The target is a C-type lysozyme inhibitor domain-containing protein from Brevundimonas.

Target sequence: MQTRAQDAQTARRRTGAEIQEGILTRTVRAVYLCNNGERLSVDFDNARQMATVRQVSGKAVDLRQQRAADGIWYTASGYELRGEGAMATWTAENLEPTTCRAVD

Starting minibinder sequence: QDEDGLYSYTVEIEDDGKSYEAKIRFEDDGIVVKISGFPAMFFLDEPDSDFTDDQYEIIAKAALKMSKRFFQ

Modelled complex:
Amino acid sequence: MQTRAQDAQTARRRTGAEIQEGILTRTVRAVYLCNNGERLSVDFDNARQMATVRQVSGKAVDLRQQRAADGIWYTASGYELRGEGAMATWTAENLEPTTCRAVD
Amino acid sequence: QDEDGLYSYTVEIEDDGKSYEAKIRFEDDGIVVKISGFPAMFFLDEPDSDFTDDQYEIIAKAALKMSKRFFQ
């Protein structure tokens, strides 16, 4: 049995630094609407340097982060999500690249 | 107004001489932060929803960093 002191430790309120680190390391989800009519749900996993792009069809593609000075750049064979600001270009295999906007 | 258990908290923050408005709401599995001028961001798996005013400012500033990282 855990002691009462151990239970108090596990309930300890997070510090400001712990809260900040938690936010900075969380998986972040954003939604994009694209000119070709596609809607993307993108999960950015900063800890693994990966993004998962989920299309309306339910198809999910895992992309690896590439080094960019600004914005985002993620790739996999035949796929690319690259953007700056709220805008991104989405390239899916065998389709023309499309411009997408991250939405509220 | 909290509908279906959602919260809304608004904080004004400053970074590099510019002011931003951050709106924060809680979801069952995370926290949504909307910084003025940027798309909304959903931070998955946030374990706490009972923050002080100072902690809300910390959250907003961290979310601003993330907004700039992804959308600037």
């Amino acid at each position: 049995m855990q002691t009462r002191a151990q239970d108090a430790q596990t309930a300890r309120r997070r510090t400001g630094a712990e809260i900040q680190e938690g936010i900075l390391t969380r998986t972040v989800r954003a939604v994009y609407l694209c000119n070709n009519g596609e809607r993307l749900s993108v999960d950015f996993d900063n800890a693994r340097q990966m993004a998962t792009v989920r299309q309306v069809s339910g198809k999910a593609v895992d992309l690896r982060q590439q080094r960019a000075a600004d914005g985002i750049w993620y790739t996999a064979s035949g796929y690319e999500l690259r953007g700056e600001g709220a805008m991104a270009t989405w390239t899916a295999e065998n389709l023309e690249p499309t411009t997408c906007r991250a939405v509220d | 107004q909290d509908e279906d258990g959602l919260y809304s908290y608004t904080v004004e923050i400053e970074d590099d001489g510019k002011s931003y408005e951050a709106k924060i709401r809680f979801e069952d599995d995370g926290i949504v932060v909307k910084i003025s001028g940027f798309p909304a961001m959903f931070f998955l798996d946030e374990p706490d929803s009972d923050f002080t005013d100072d902690q809300y400012e910390i959250i907003a500033k961290a979310a601003l960093k993330m907004s700039k990282r992804f959308f600037q």

Every structure and every effect on binding here is a computed prediction, with nothing measured.

## Glu46Leu and Ala62Ile

Q: Is a binder carrying Glu46Leu and Ala62Ile expected to keep, gain or lose binding?

A: It is likely to lose a great deal. In the starting design, our current lead, loop residue Glu46 forms a salt bridge with the target's Arg26, and helix residue Ala62 sits against the target's Gln20 and Ile23. The variant has no reliable bound structure. Lost charge, added bulk or both could be responsible.

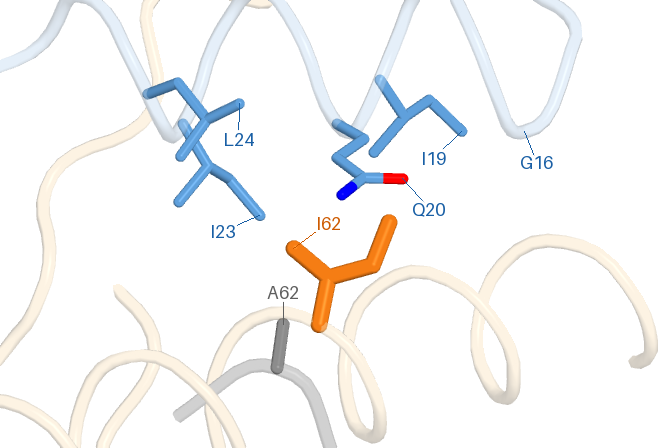
Ala62Ile near the target's Gln20 and Ile23, with the old side chain gray, the new one orange and target residues blue. In every panel, a dashed line is a polar contact in that particular model; the text counts only contacts that most of the models share.

## Gln55Gly and Phe71Thr

Q: Do Gln55Gly and Phe71Thr give the target a stronger partner?

A: No, a far weaker one is predicted. In the binder's helix, Gln55 hydrogen-bonds to the target's Arg14 backbone, and Phe71 rests on the target's Gly85 and Ala102. Both side chains shrink, so either could explain the uncertain placement.

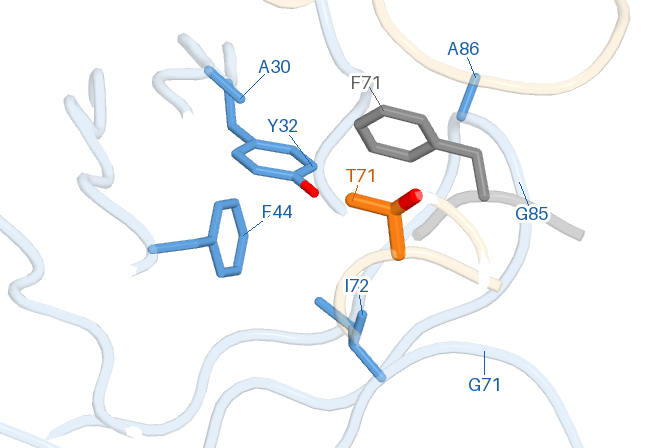
Phe71Thr near the target's Ala30, Tyr32 and Gly85.

## Pro47Val

Q: Does Pro47Val weaken binding?

A: Yes, in the prediction. This loop proline only grazes the target's Arg26, so contacts don't explain why the variant fails to dock convincingly.

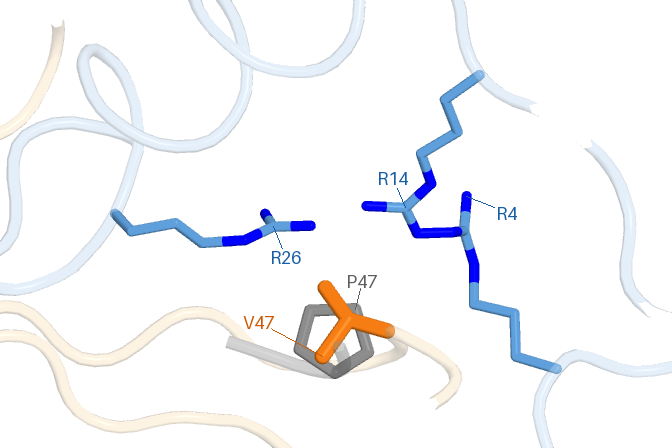
Pro47Val near the target's Arg14 and Arg26.

## Ile58Gln

Q: Should we expect Ile58Gln to leave binding intact, or change it?

A: Expect a change for the worse. Ile58 lies where the binder's helix meets the target's Gly16, Ile19 and Gln20. Glutamine yields no dependable complex, perhaps because a polar amide suits this close helix packing poorly.

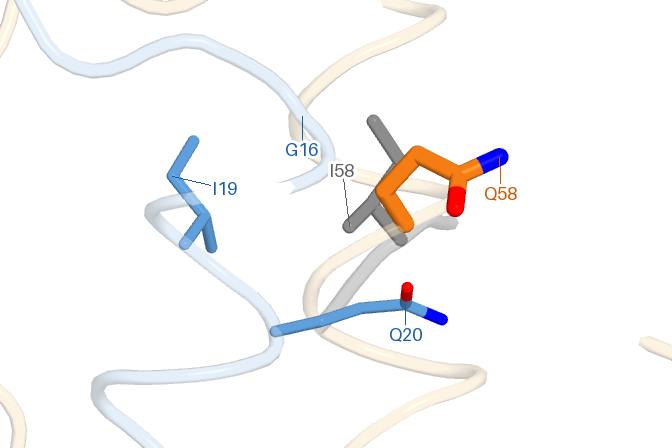
Ile58Gln beside the target's Gly16, Ile19 and Gln20.

## Phe43Tyr

Q: Is Phe43Tyr likely to keep, gain or lose binding?

A: It is likely to lose binding. From the binder's fourth strand, Phe43 nestles against the target's Ile23, Arg26 and Val28. Tyrosine adds only a hydroxyl, yet the binding mode becomes unclear. This largely nonpolar spot may disfavor polar groups.

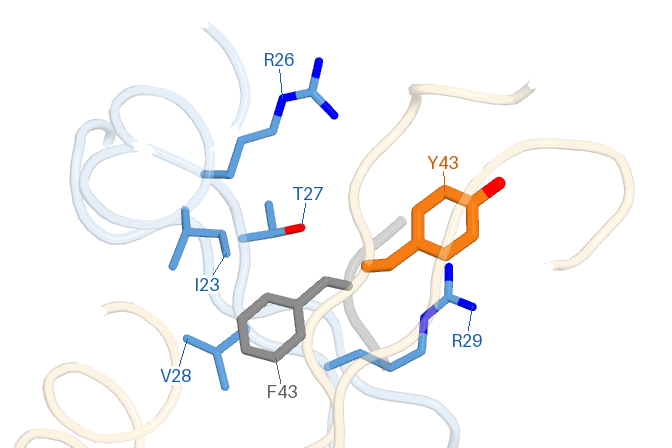
Phe43Tyr beside the target's Ile23, Arg26 and Val28.

## Glu46Asp and Lys65Glu

Q: Do Glu46Asp and Lys65Glu make a stronger partner than the current lead?

A: No, the modelled partner is weaker, with no settled position. Aspartate shortens the side chain that reaches the target's Arg26, while glutamate reverses the charge of a helix residue lying on the target's Leu24. Their effects can't be separated.

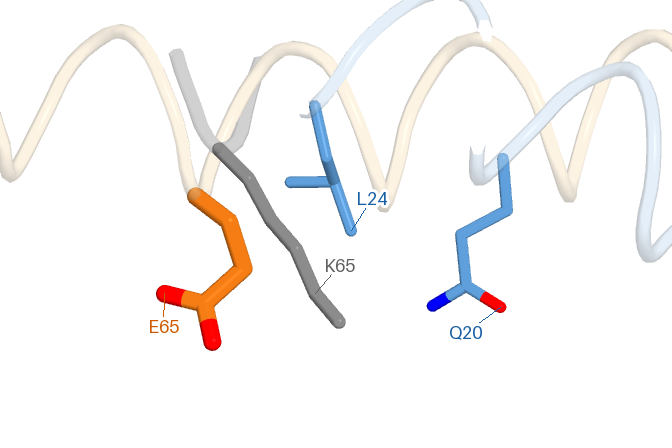
Lys65Glu near the target's Gln20 and Leu24.

## Ile31Met

Q: Does Ile31Met weaken binding?

A: Yes, it is predicted to. Ile31, in the binder's third strand, hardly reaches the target's Ile23. That marginal contact doesn't account for the loss of a credible complex.

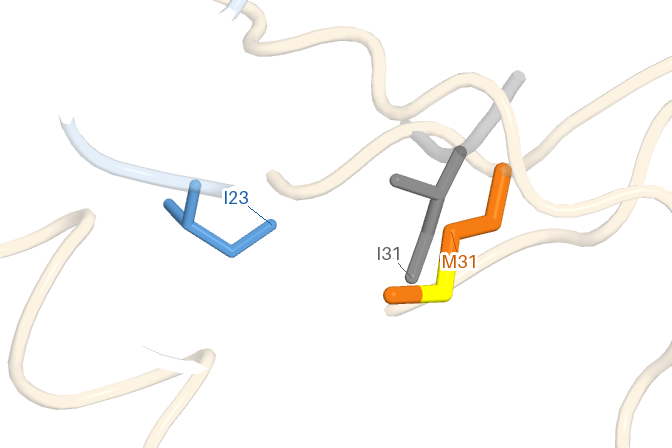
Ile31Met, overlaid on the earlier pose, near the target's Ile23.

## Phe43Asn

Q: Will Phe43Asn leave binding intact, or change it?

A: The computed change is for the worse, and docking is uncertain. Small, polar asparagine probably can't cover the target's Ile23 and Val28 as the ring does. Like tyrosine, it brings polarity to a greasy patch.

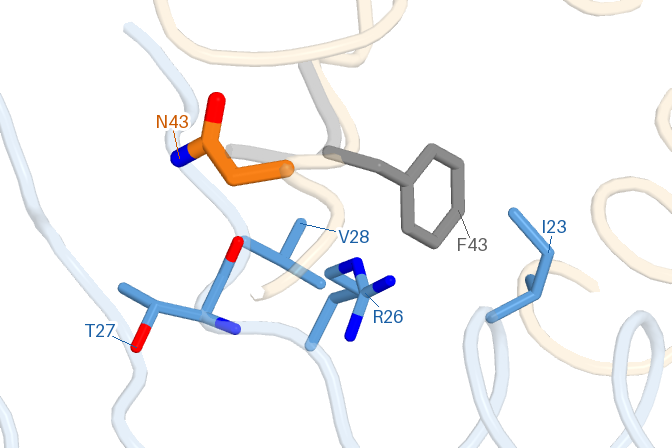
Phe43Asn, overlaid on the earlier pose, near the target's Ile23 and Val28.

## Lys34Gln and Phe51Met

Q: With Lys34Gln and Phe51Met, is binding kept, gained or lost?

A: A large loss is likely. Lys34, on the third strand, touches the target's Asp104, and loop residue Phe51 leans on the target's Ile19. Removing either the positive charge or the ring might be what leaves the variant without a clear fit.

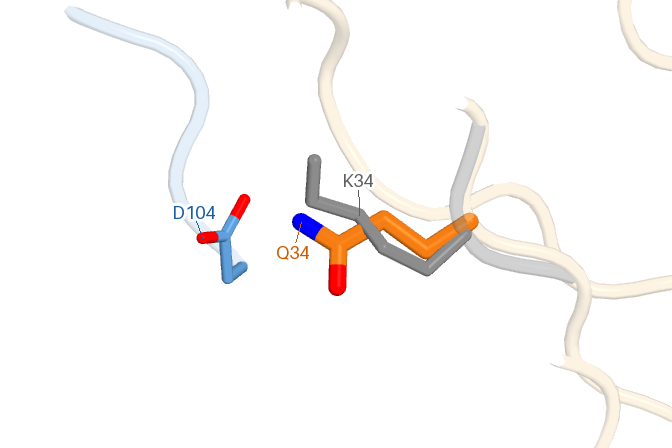
Lys34Gln, overlaid on the earlier pose, near the target's Asp104.

## Glu46Lys and Ala62Met

Q: Do Glu46Lys and Ala62Met give the target a stronger partner?

A: No, a much weaker one is expected, with no trustworthy pose. Lysine puts a positive charge where the binder paired with the target's Arg26, and methionine may crowd the target's Gln20 and Ile23. Either is a plausible cause.

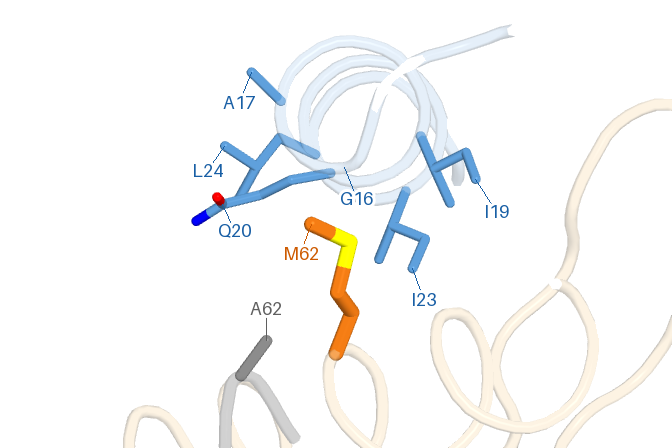
Ala62Met near the target's Gln20, Ile23 and Leu24.

## Phe71Glu

Q: Does Phe71Glu weaken binding?

A: Yes, sharply, by prediction, and the bound arrangement becomes unreliable. The target's Gly85 and Ala102 offer a nonpolar surface that probably suits a flat ring better than a carboxylate.

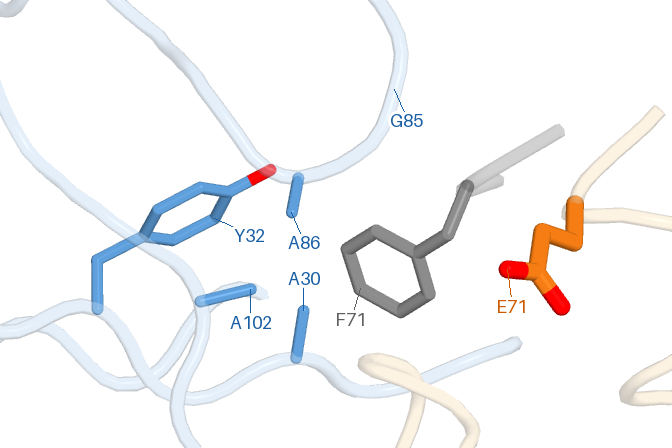
Phe71Glu near the target's Gly85, Ala86 and Ala102.

## Ile58Asn

Q: Should Ile58Asn leave binding intact, or change it?

A: Predicted binding changes greatly for the worse, with no firm placement. Asparagine is shorter than glutamine and less suited to helices. Together, the two variants suggest that the target's Gly16 and Ile19 prefer a nonpolar neighbor.

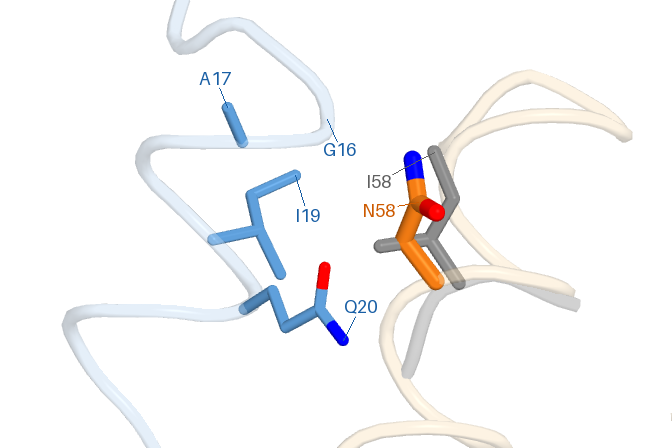
Ile58Asn beside the target's Gly16, Ile19 and Gln20.

## Phe71Met

Q: Is Phe71Met expected to keep, gain or lose binding?

A: It is expected to lose heavily, and no convincing complex emerges. Methionine is nonpolar but flexible, so hydrophobicity alone seems insufficient against the target's Gly85 and Ala102. The ring's shape probably matters.

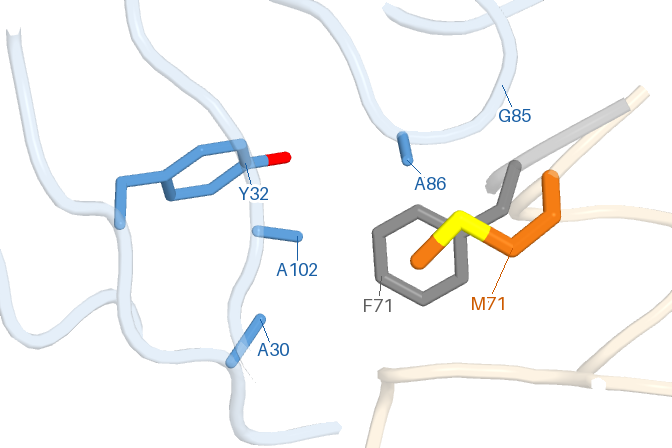
Phe71Met near the target's Ala30, Gly85 and Ala102.

## Gln55Phe and Phe70Tyr

Q: Do Gln55Phe and Phe70Tyr make a stronger partner?

A: No, the prediction is a far weaker one whose position is in doubt. Phenylalanine can't make Gln55's hydrogen bond to the target's Arg14 backbone. Tyrosine adds a hydroxyl where helix residue Phe70 meets the target's Phe44, Asn46 and Ile72. Neither substitution is isolated.

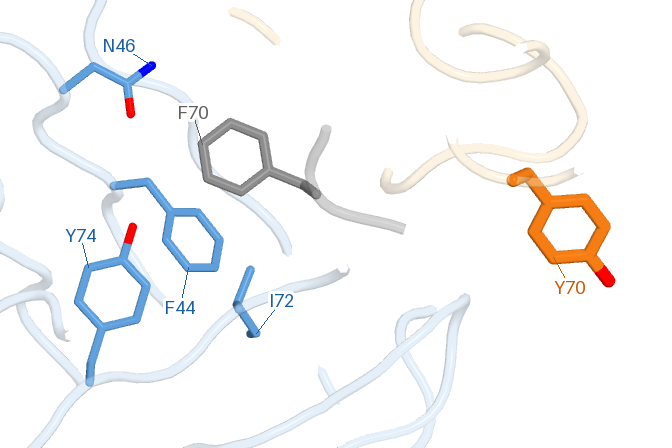
Phe70Tyr, overlaid on the earlier pose, near the target's Phe44, Asn46 and Ile72.

## Leu44Glu and Pro47Glu

Q: Do Leu44Glu and Pro47Glu weaken binding?

A: No, they are predicted to strengthen it greatly. Leu44, on the fourth strand, lies against the target's Thr27 and Arg29. Glu44 keeps the backbone pairing with Thr27 and adds a salt bridge to the target's Arg29 and a backbone hydrogen bond to its Arg26, despite nearing the target's like-charged Asp43. Glu47 makes no consistent contact here.

Negative charge plausibly suits this arginine-rich surface, though neither substitution can take sole credit. Both carry forward in the new current lead.

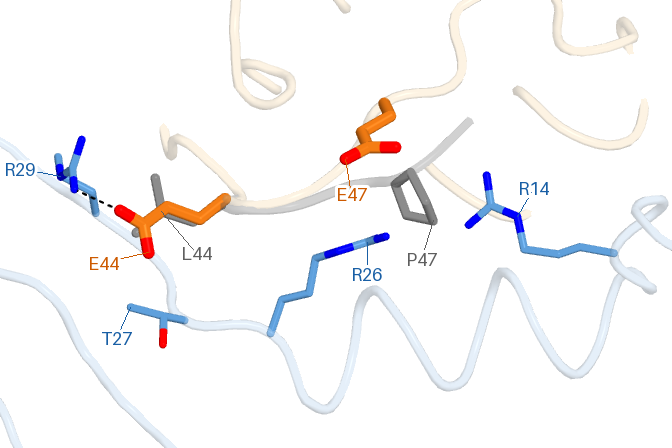
Leu44Glu and Pro47Glu near the target's Arg14, Arg26, Thr27 and Arg29.

## Phe43Tyr and Phe71Ile

Q: Should Phe43Tyr and Phe71Ile leave the current lead's binding intact, or change it?

A: Expect a large change for the worse, with no dependable pose. The variant puts a hydroxyl near the target's Ile23 and Val28 and removes the ring from its Gly85 and Ala102. Earlier results at both positions suggest that each may contribute.

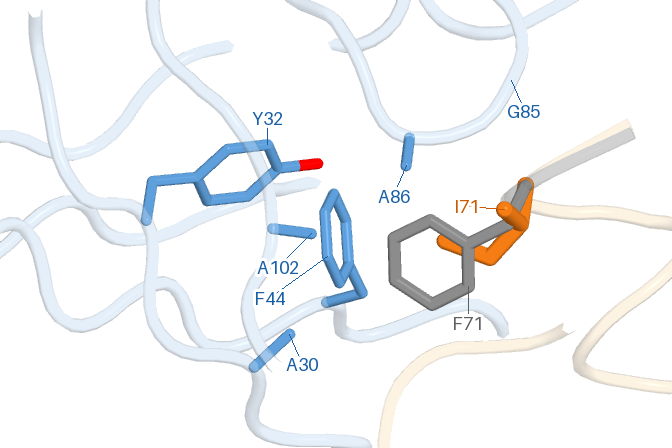
Phe71Ile, overlaid on the earlier pose, near the target's Gly85 and Ala102.

## Met66Gln

Q: Is Met66Gln likely to keep, gain or lose binding?

A: It is likely to gain binding. In the binder's helix, Met66 simply rests on the target's Leu24. Gln66 packs against the target's Ile23, Leu24 and Val28 and hydrogen-bonds to the backbone of Ile23 and Leu24, probably satisfying exposed groups at the end of that helix.

Elsewhere, the binder's Asp45 gains salt bridges with the target's Arg14 and Arg26, and its Phe51 reaches Arg14. The binder's Glu44 loses its pairing with the target's Thr27 but escapes the nearby like charge, and its Phe43 leaves Arg26. Gln66 joins the current lead.

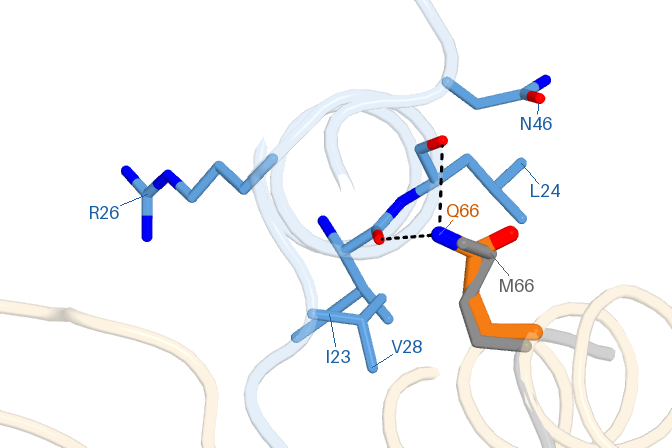
Met66Gln beside the target's Ile23, Leu24 and Val28.

## Ala40Pro and Phe70Ile

Q: Do Ala40Pro and Phe70Ile give the target a stronger partner?

A: No, a weaker one is predicted. In a binder loop, Pro40 keeps alanine's contact with the target's Asp104 and adds Val103. Ile70 still touches the target's Val28 and Phe44 but no longer Asn46. The binder's Gln66 and Gln72 gain hydrogen bonds to the target's backbone, while its Asp45 loses the salt bridge to the target's Arg26. The losses may outweigh the gains, but neither substitution can be singled out.

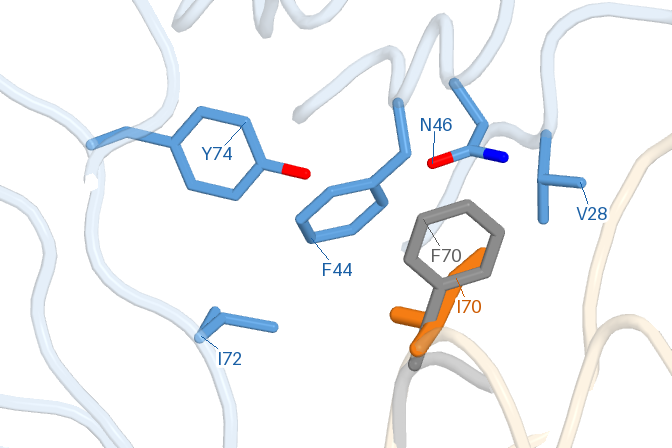
Phe70Ile near the target's Val28, Phe44 and Asn46.

## What the target wants

The best design overall carries Leu44Glu, Pro47Glu and Met66Gln: QDEDGLYSYTVEIEDDGKSYEAKIRFEDDGIVVKISGFPAMFFEDEEDSDFTDDQYEIIAKAALKQSKRFFQ

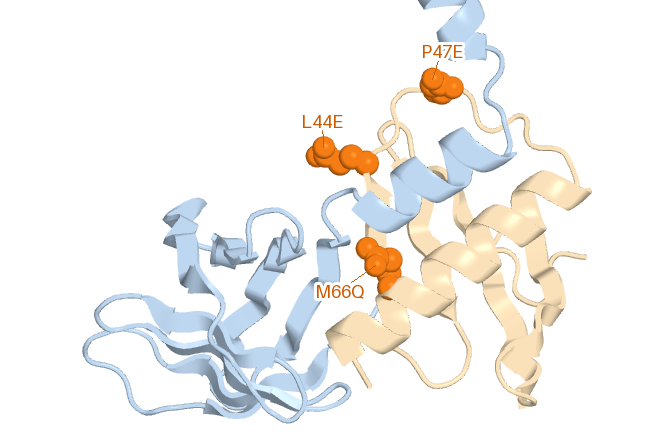
The final complex, with the target pale blue, the binder pale orange and side chains that differ from the start as orange spheres.

The predictions favor acidic residues facing the target's arginines. In the confidently modelled final complex, the binder's Glu44 pairs with Arg29, Asp45 with Arg14 and Arg26, and Glu47 now with Arg14. The binder's Phe42 anchors its strand to the backbone of the target's Arg29.

They also favor nonpolar packing: the binder's Phe43 on the target's Ile23 and Val28, Ile58 on its Gly16 and Gln20, and Phe71 on its Ala30 and Gly85. At binder position 66, they prefer an amide that can reach the backbone of the target's Ile23 and Leu24.

The clearest things to avoid are polar groups at binder positions 43 and 58, and losing the ring at 71. Keeping a small Ala62, a hydrogen-bonding Gln55 and an aromatic Phe70 also looks prudent, though that evidence comes only from paired substitutions.